The target was a fibronectin type III domain-containing protein from the Bacteroidota/Chlorobiota group.

Target sequence: MKKNNKENRLLPPANLCANKGDLEGEVNLQWDAVKNANCYVIQKTNRKSKNAWSHIDIVGEARYTVNGLLPDSKYFFRVAAMNGNCQGEWSEEIEKKI

Starting nanobody, numbered sequentially along the chain: QVQLQESGGGLVQAGGSLRLSCAASGSISSINFRGWYRQAPGKEREFVAGISGSGYTLYADSVKGRFTISRDNAKNTVYLQMNSLKPEDTAVYYCAVVSTSTTYFNLNNESLYQYWGQGTQVTVSS

In silico complex, binder last:
Amino acid sequence: MKKNNKENRLLPPANLCANKGDLEGEVNLQWDAVKNANCYVIQKTNRKSKNAWSHIDIVGEARYTVNGLLPDSKYFFRVAAMNGNCQGEWSEEIEKKI
Amino acid sequence: QVQLQESGGGLVQAGGSLRLSCAASGSISSINFRGWYRQAPGKEREFVAGISGSGYTLYADSVKGRFTISRDNAKNTVYLQMNSLKPEDTAVYYCAVVSTSTTYFNLNNESLYQYWGQGTQVTVSS
């Protein structure tokens, strides 16, 4: 499928939030569910201006707990919705100092 | 370094079943998504099924309802249960894991995957 019509467009996830998790090195992410999304791709980076995003996970719900983050470090997160093989646009990036 | 080893392929009659296994070894802490791909003679390699770190499963439309992906984290092994096999499922099946340095996630993009197994042949006779 080379082209989606407007009805199948996957909007960027809105309202991405990052909150401290229960354990050191954890961050709880949540966002608004995207219409027509089957799942979400989650990425992080520790460099704001780089195209060196690391893949975290793919999940079926609009929330995720990231673990294993280094203390006293700053991370950026982003999320995109997926439907089948198609990934929609990335959310706004969100910064979190651990 | 991650090494992937597929097993469980073979010859089966149409309508039959096979179970493929993909055992991972080495530096496996970076594995966040594991997938199965297949390549039939004269065709491009295509995505079949995948499982994420949290256990979310994905399937190509051509196999939905017939194939089931699962994992055993204690053995670092992913399984593909293939039921109701058809001659068009005949292919070499490869196991692969996601690279941690991609900026766009597209399951059909082979460069997404850093490590691949050697493949296991599945042949479905009519």

All structures and binding effects described here were computed, and none was measured.

The first variant changed binder Phe33 to Tyr and Gly53 to Ser, which lowered predicted binding. Phe33, in CDR1, had packed against target Ile58, while the backbone of Gly53, in CDR2, had hydrogen-bonded to target Asp57. The variant could not be placed reliably on the target. Either added polar group may have been unwelcome, and the starting design remained the baseline.

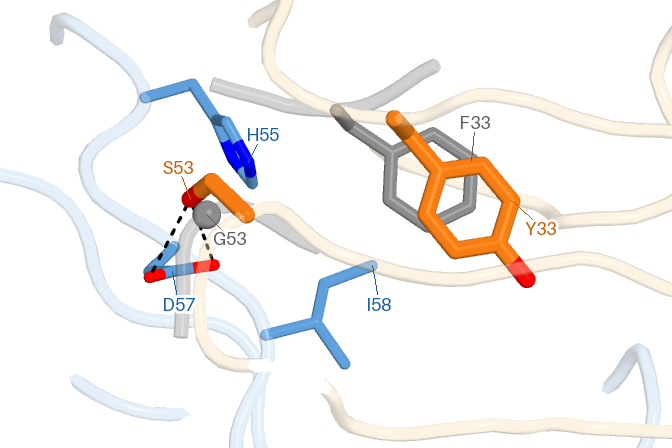
Phe33 to Tyr and Gly53 to Ser near target His55, Asp57 and Ile58, with old side chains gray, new ones orange and target residues blue. Throughout, dashed lines are the polar contacts of just the one model drawn; the text goes by what most predictions agree on, which may be fewer bonds.

Ser52 to Gly on the binder also brought predicted binding below the baseline. This CDR2 serine had packed on target Ile58 and hydrogen-bonded to its backbone and to Asp57. With glycine, no dependable pose emerged. Removing the side chain probably both emptied the space against Ile58 and loosened the loop.

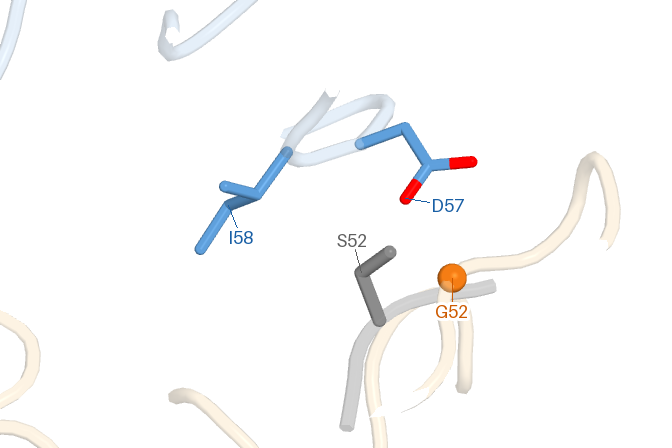
Ser52 to Gly beside target Asp57 and Ile58.

After binder Thr102 to Ser, computed binding remained comparable. This CDR3 residue hydrogen-bonded to target Gln43 through its backbone before and after, so the threonine methyl seemed to matter little. The baseline kept threonine.

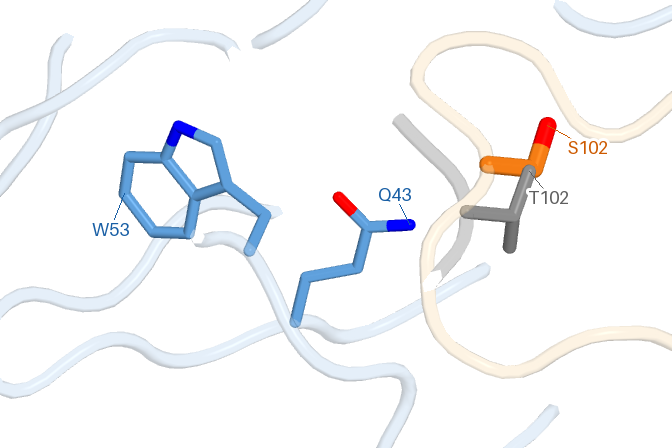
Thr102 to Ser with target Gln43 and Trp53.

The variant combining binder Ile31 to Asn, Ser52 to Ala, Ser101 to Glu and Leu107 to Ile gained predicted strength and became the baseline. Asn31 grazed target His55, Ile56, Asp57 and Tyr64, where isoleucine had made no lasting contact. Ala52 gave up the serine's hydrogen bonds but still packed on target Ile58, suggesting that a small side chain sufficed there without a hydroxyl. Glu101 only brushed target Trp53, as serine had, and residue 107 shifted from target Met82 to Asn85. Binder Tyr56 lost its packing on target Ile58, and binder Phe105 its packing on His55. These contacts did not clearly explain the gain, and no single mutation could be credited.

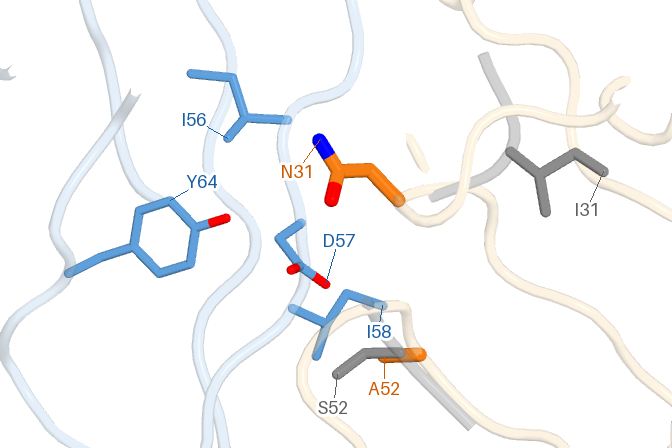
Ser52 to Ala and Ile31 to Asn near target Ile56, Asp57, Ile58 and Tyr64.

Changing binder Thr100 to Pro and Phe105 to Ile, both in CDR3, weakened modelled binding. Proline preserved the main-chain hydrogen bond with target His55. Phe105 had covered target Val41, Ile58 and Met82, whereas isoleucine packed only on Val41, with a backbone hydrogen bond to Gln87. Poorer coverage of this hydrophobic patch was the likelier cause, although proline may have contributed.

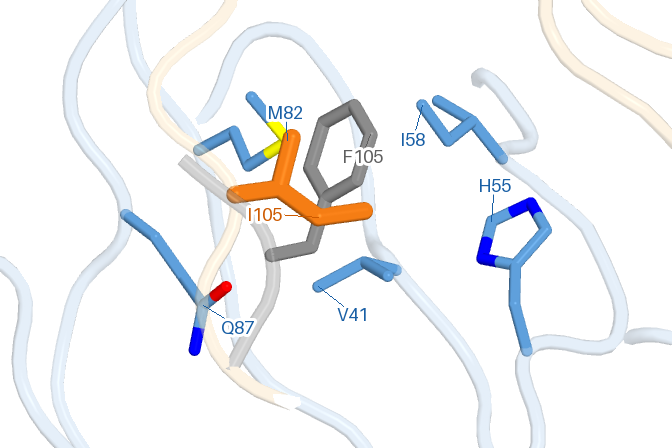
Phe105 to Ile among target Val41, His55, Ile58, Met82 and Gln87.

With binder Glu101 to Trp, predicted binding was down against the baseline. Glutamate had only skimmed target Trp53, while tryptophan packed on target His55 and made a backbone hydrogen bond to Gln43. The interface looked richer, so the contacts did not account for the loss.

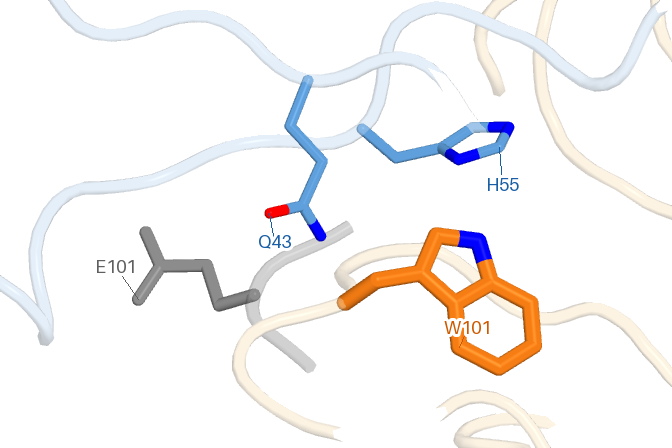
Glu101 to Trp near target Gln43 and His55, with the old binder laid onto the new pose.

Predicted binding improved after binder Leu58 to Phe and Thr102 to Val, and both were carried forward. The leucine, in CDR2, had scarcely reached target Cys39 and Gly84, but phenylalanine packed on target Cys39, Ile58 and Met82. Its broad ring plausibly filled out the hydrophobic patch shared with binder Phe105. Val102 kept the backbone bond to target Gln43 and added a main-chain bond with target Trp53, perhaps because valine favors an extended backbone. Binder Phe105 also regained target His55, and binder Ile107 formed a main-chain bond with Asn85. Either mutation, or both, could have produced the gain.

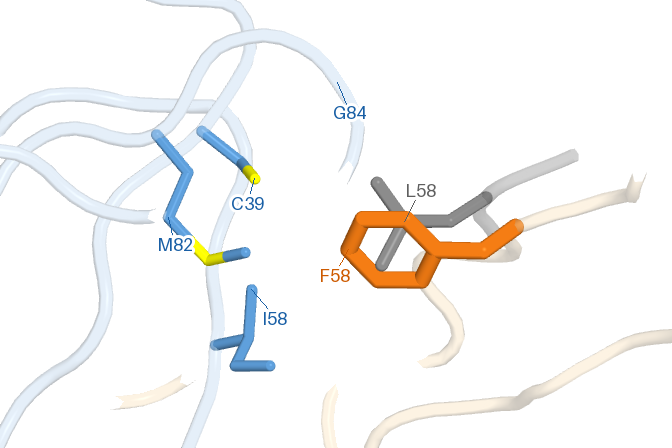
Leu58 to Phe against target Cys39, Ile58, Met82 and Gly84.

The variant with binder Ala52 to Asp and Tyr104 to Leu lost a great deal of predicted strength. Ala52 had rested on target Ile58, and Tyr104 had packed on target Gln87 and hydrogen-bonded to its backbone. The new pose was too uncertain to read. Aspartate would bring a negative charge close to target Asp57, and leucine lacks the tyrosine hydroxyl, so both were plausible liabilities.

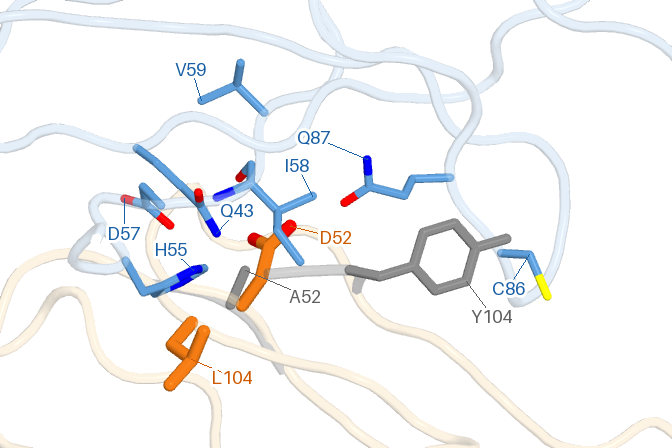
Tyr104 to Leu and Ala52 to Asp near target Asp57, Ile58 and Gln87, with the variant laid onto the earlier pose.

Mutating binder Ser54 to Asp and Phe58 to Leu sharply lowered predicted binding and left the pose unresolved. Ser54, in CDR2, had bonded to target Asp57 through its backbone, bonded to the backbone of target Ile58 with its hydroxyl, and packed on Val59. Aspartate could not normally donate that hydroxyl's bond and might repel Asp57. Leucine presumably also surrendered the ring's packing on target Cys39, Ile58 and Met82.

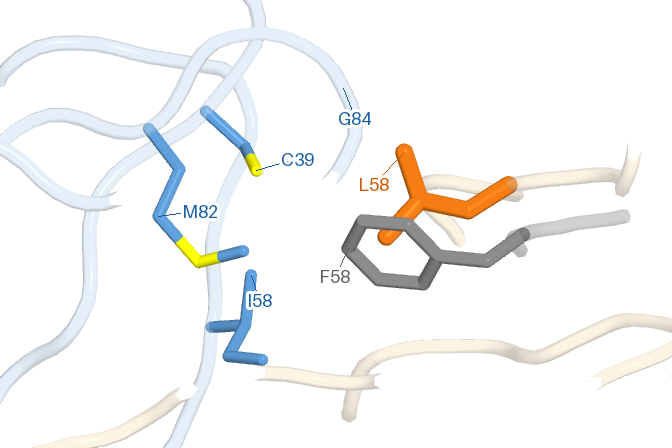
Phe58 to Leu beside target Cys39, Ile58, Met82 and Gly84.

With Gly53 to Tyr, Ser54 to Glu, Phe58 to Ala and Asn108 to Ser on the binder, computed binding was far below the baseline. No trustworthy pose was found. The mutations put bulk and negative charge in the turn that had bonded to target Asp57, removed a ring from the hydrophobic patch, and shortened the residue packed on target Asn85. Their effects could not be separated.

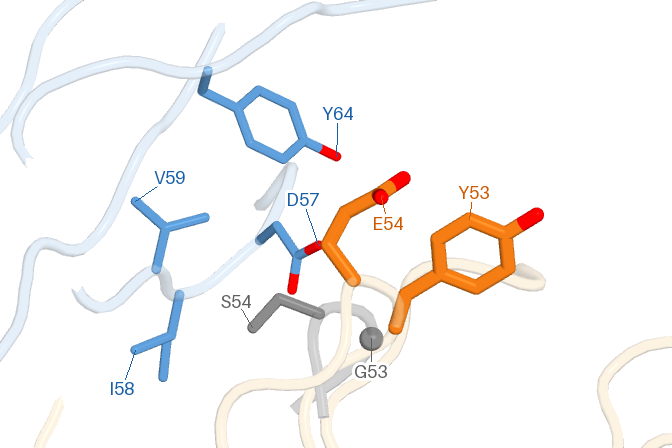
Ser54 to Glu and Gly53 to Tyr near target Asp57, Ile58, Val59 and Tyr64.

Predicted binding deteriorated after binder Val98 to Lys. Valine, near the start of CDR3, had packed on target His55, whereas lysine held no consistent contact. The main-chain bonds from binder Val102 to target Trp53 and from binder Ile107 to target Asn85 also disappeared. A flexible, charged side chain here seemed to unsettle the loop further along.

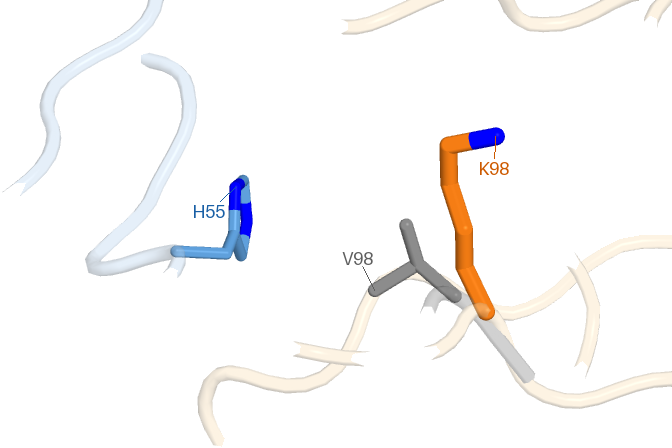
Val98 to Lys beside target His55.

The variant carrying binder Gly53 to Met, Ser54 to Asn, Tyr56 to Asn and Asn106 to Asp was predicted to be much weaker, and its placement was unreliable. Besides altering the turn at target Asp57, it removed the Tyr56 ring, which had packed on target Cys39 and Gly60 and bonded to the backbone of Asn38. Asparagine was probably too short to do the same. Binder Asn106 had packed on target Cys86, and the effect of a charge there could not be isolated.

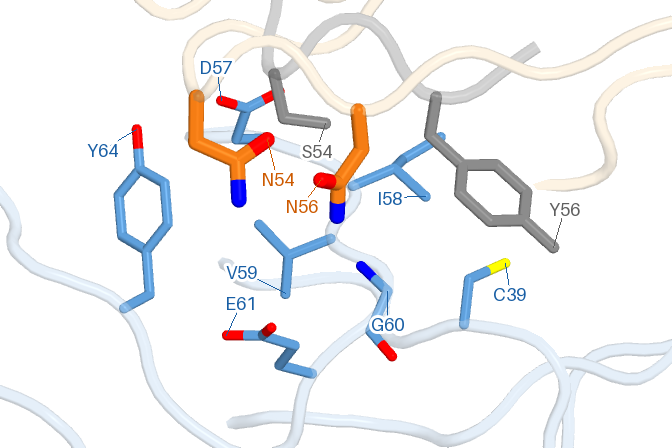
Ser54 to Asn and Tyr56 to Asn near target Cys39, Asp57, Ile58, Val59 and Gly60.

Changing binder Gly53 to Trp and Ser54 to Ile reduced expected binding. Both residues kept their backbone bonds to target Asp57, and Ile54 packed on target Asp57 and Tyr64 as well as Val59. The serine's bond to the backbone of target Ile58 was gone, however. The turn could evidently hold larger residues, but the extra packing apparently did not repay the loss of that bond or of glycine's conformational freedom.

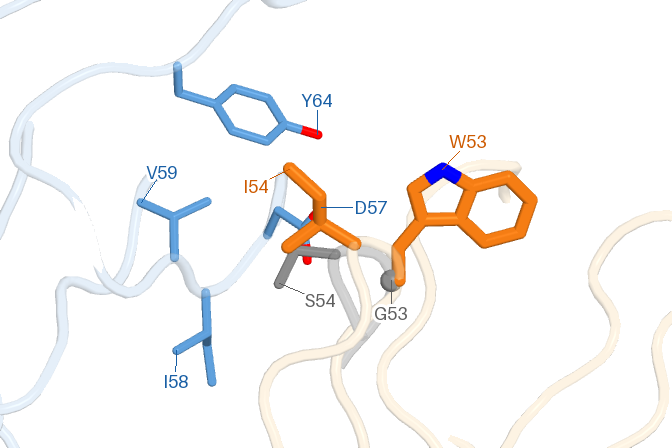
Ser54 to Ile and Gly53 to Trp with target Asp57, Ile58, Val59 and Tyr64.

With Asn32 to Ile, Phe33 to Val, Tyr56 to Gly and Asn108 to Arg on the binder, predicted binding fell steeply and no clear pose survived. Asn32 had only grazed target His55, and Asn108 had packed on target Asn85. The stronger suspects were the lost rings, since Phe33 had covered target Ile58 and Tyr56 had spanned target Asn38, Cys39 and Gly60.

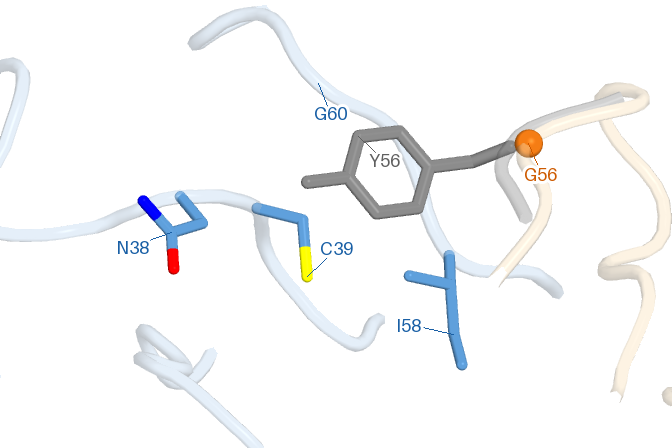
Tyr56 to Gly near target Asn38, Cys39, Ile58 and Gly60, with the variant laid onto the earlier pose.

Modelled binding declined after binder Phe58 to Ile and Tyr104 to Glu. The isoleucine only brushed target Cys39 and no longer packed on target Ile58 or Met82. Glu104 made just a glancing contact with target Gln87, losing the tyrosine's packing and hydrogen bond, and binder Val102 lost its bond to Gln43. Neither replacement appeared to have the reach or flat surface of a ring.

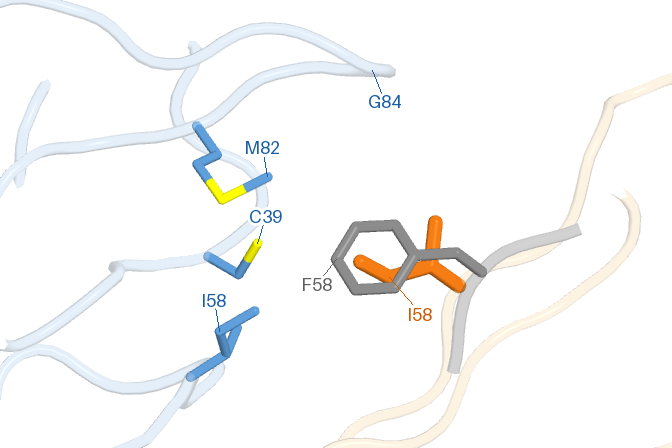
Phe58 to Ile near target Cys39, Ile58, Met82 and Gly84.

The binder Val98 to Leu variant gained predicted strength and became the baseline. Leucine packed on target His55 as valine had, while binder Phe105 lost its own contact with that histidine. The longer nonpolar side chain may have fitted His55 more snugly, but the contacts alone did not explain the gain.

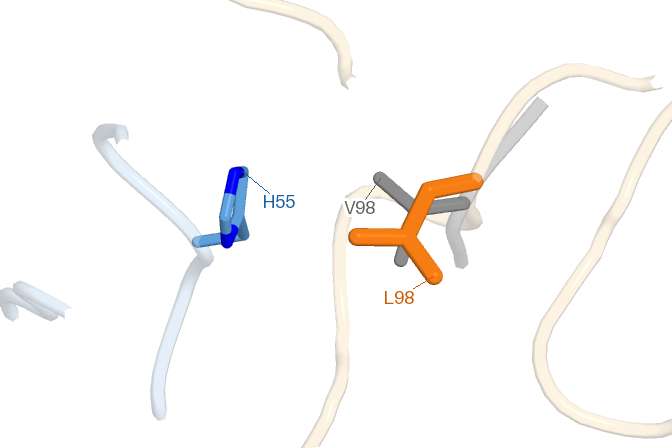
Val98 to Leu against target His55.

Changing binder Ala52 to Pro and Leu98 to Ile greatly lowered predicted binding. Proline still packed on target Ile58, but binder Tyr56 lost its bond to the backbone of target Asn38, hinting that CDR2 had been distorted. Ile98 did not hold contact with target His55, suggesting that shape mattered there as well as hydrophobicity. Either change could have dominated.

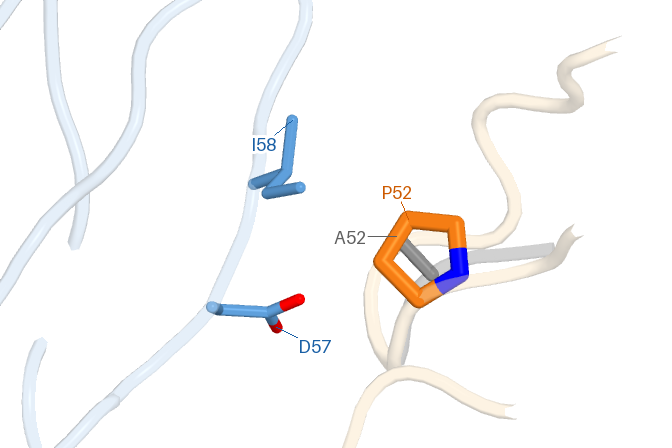
Ala52 to Pro beside target Asp57 and Ile58.

With Ala52 to Arg, Gly53 to Tyr, Tyr56 to Ser and Thr103 to Ile on the binder, computed binding was far down and the pose indeterminate. Arginine may have been too large for alanine's place against target Ile58, tyrosine added bulk beside target Asp57, and serine probably could not reach target Asn38. Thr103 had bonded to target Arg78 and Trp90 through its backbone, which isoleucine could in principle also do.

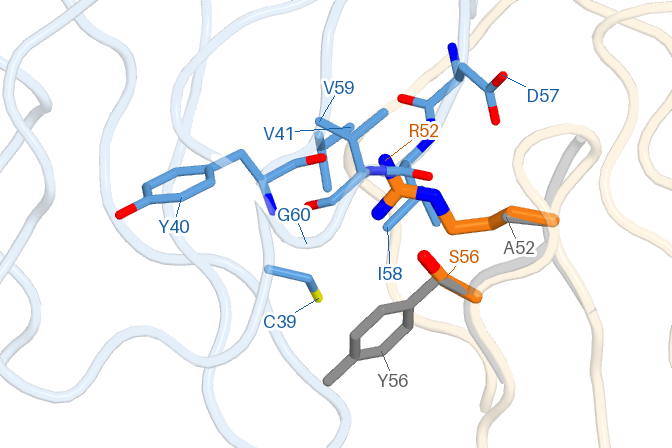
Tyr56 to Ser and Ala52 to Arg near target Cys39, Asp57, Ile58 and Gly60, with the variant laid onto the earlier pose.

Predicted binding deteriorated severely after binder Asn31 to Asp and Phe105 to Ser, and the variant could not be positioned with any certainty. Asn31 had made only light contacts, though aspartate would put a like charge near target Asp57. Phe105 had packed on target Val41, Ile58 and Met82 while its backbone bonded to Gln87. A small polar serine would leave that patch uncovered, probably the greater cost.

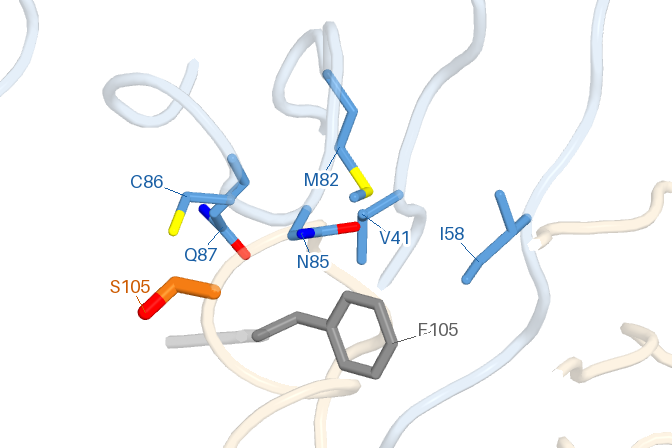
Phe105 to Ser near target Val41, Ile58, Met82 and Gln87, with the variant laid onto the earlier pose.

The best design overall was the Val98 to Leu variant, which also carried Ile31 to Asn, Ser52 to Ala, Leu58 to Phe, Ser101 to Glu, Thr102 to Val and Leu107 to Ile. It was predicted to bind far better than the starting nanobody, with a confidently modelled interface.

Final sequence: QVQLQESGGGLVQAGGSLRLSCAASGSISSNNFRGWYRQAPGKEREFVAGIAGSGYTFYADSVKGRFTISRDNAKNTVYLQMNSLKPEDTAVYYCAVLSTEVTYFNINNESLYQYWGQGTQVTVSS

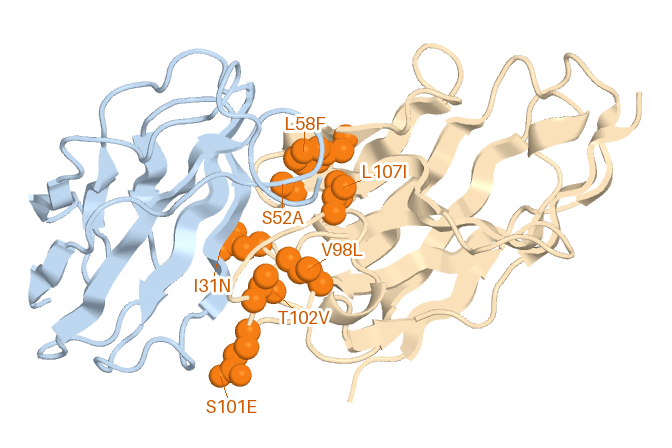
The final complex, with the target pale blue, the binder pale orange and side chains that differ from the start as orange spheres.

Taken together, the predictions favored aromatic cover for the hydrophobic patch of target Cys39, Val41, Ile58 and Met82, supplied by binder Phe33, Phe58 and Phe105. At its edges they favored binder Tyr56 and Tyr104, whose hydroxyls reached the target backbone at Asn38 and Gln87. Beside target Asp57 and Ile58, they favored a compact turn of binder Ala52, Gly53 and Ser54. Against target His55, leucine was preferred at binder position 98. Much of the rest of CDR3 held on through its backbone, at binder positions 100, 102, 103 and 107, with valine at 102 in the best design.

The predictions disfavored shrinking the aromatic residues, putting bulk or negative charge in the CDR2 turn, and placing glycine at binder position 52, lysine at 98 or tryptophan at 101. Those last three were tested singly, whereas the other preferences rested mostly on combined mutations and were less certain.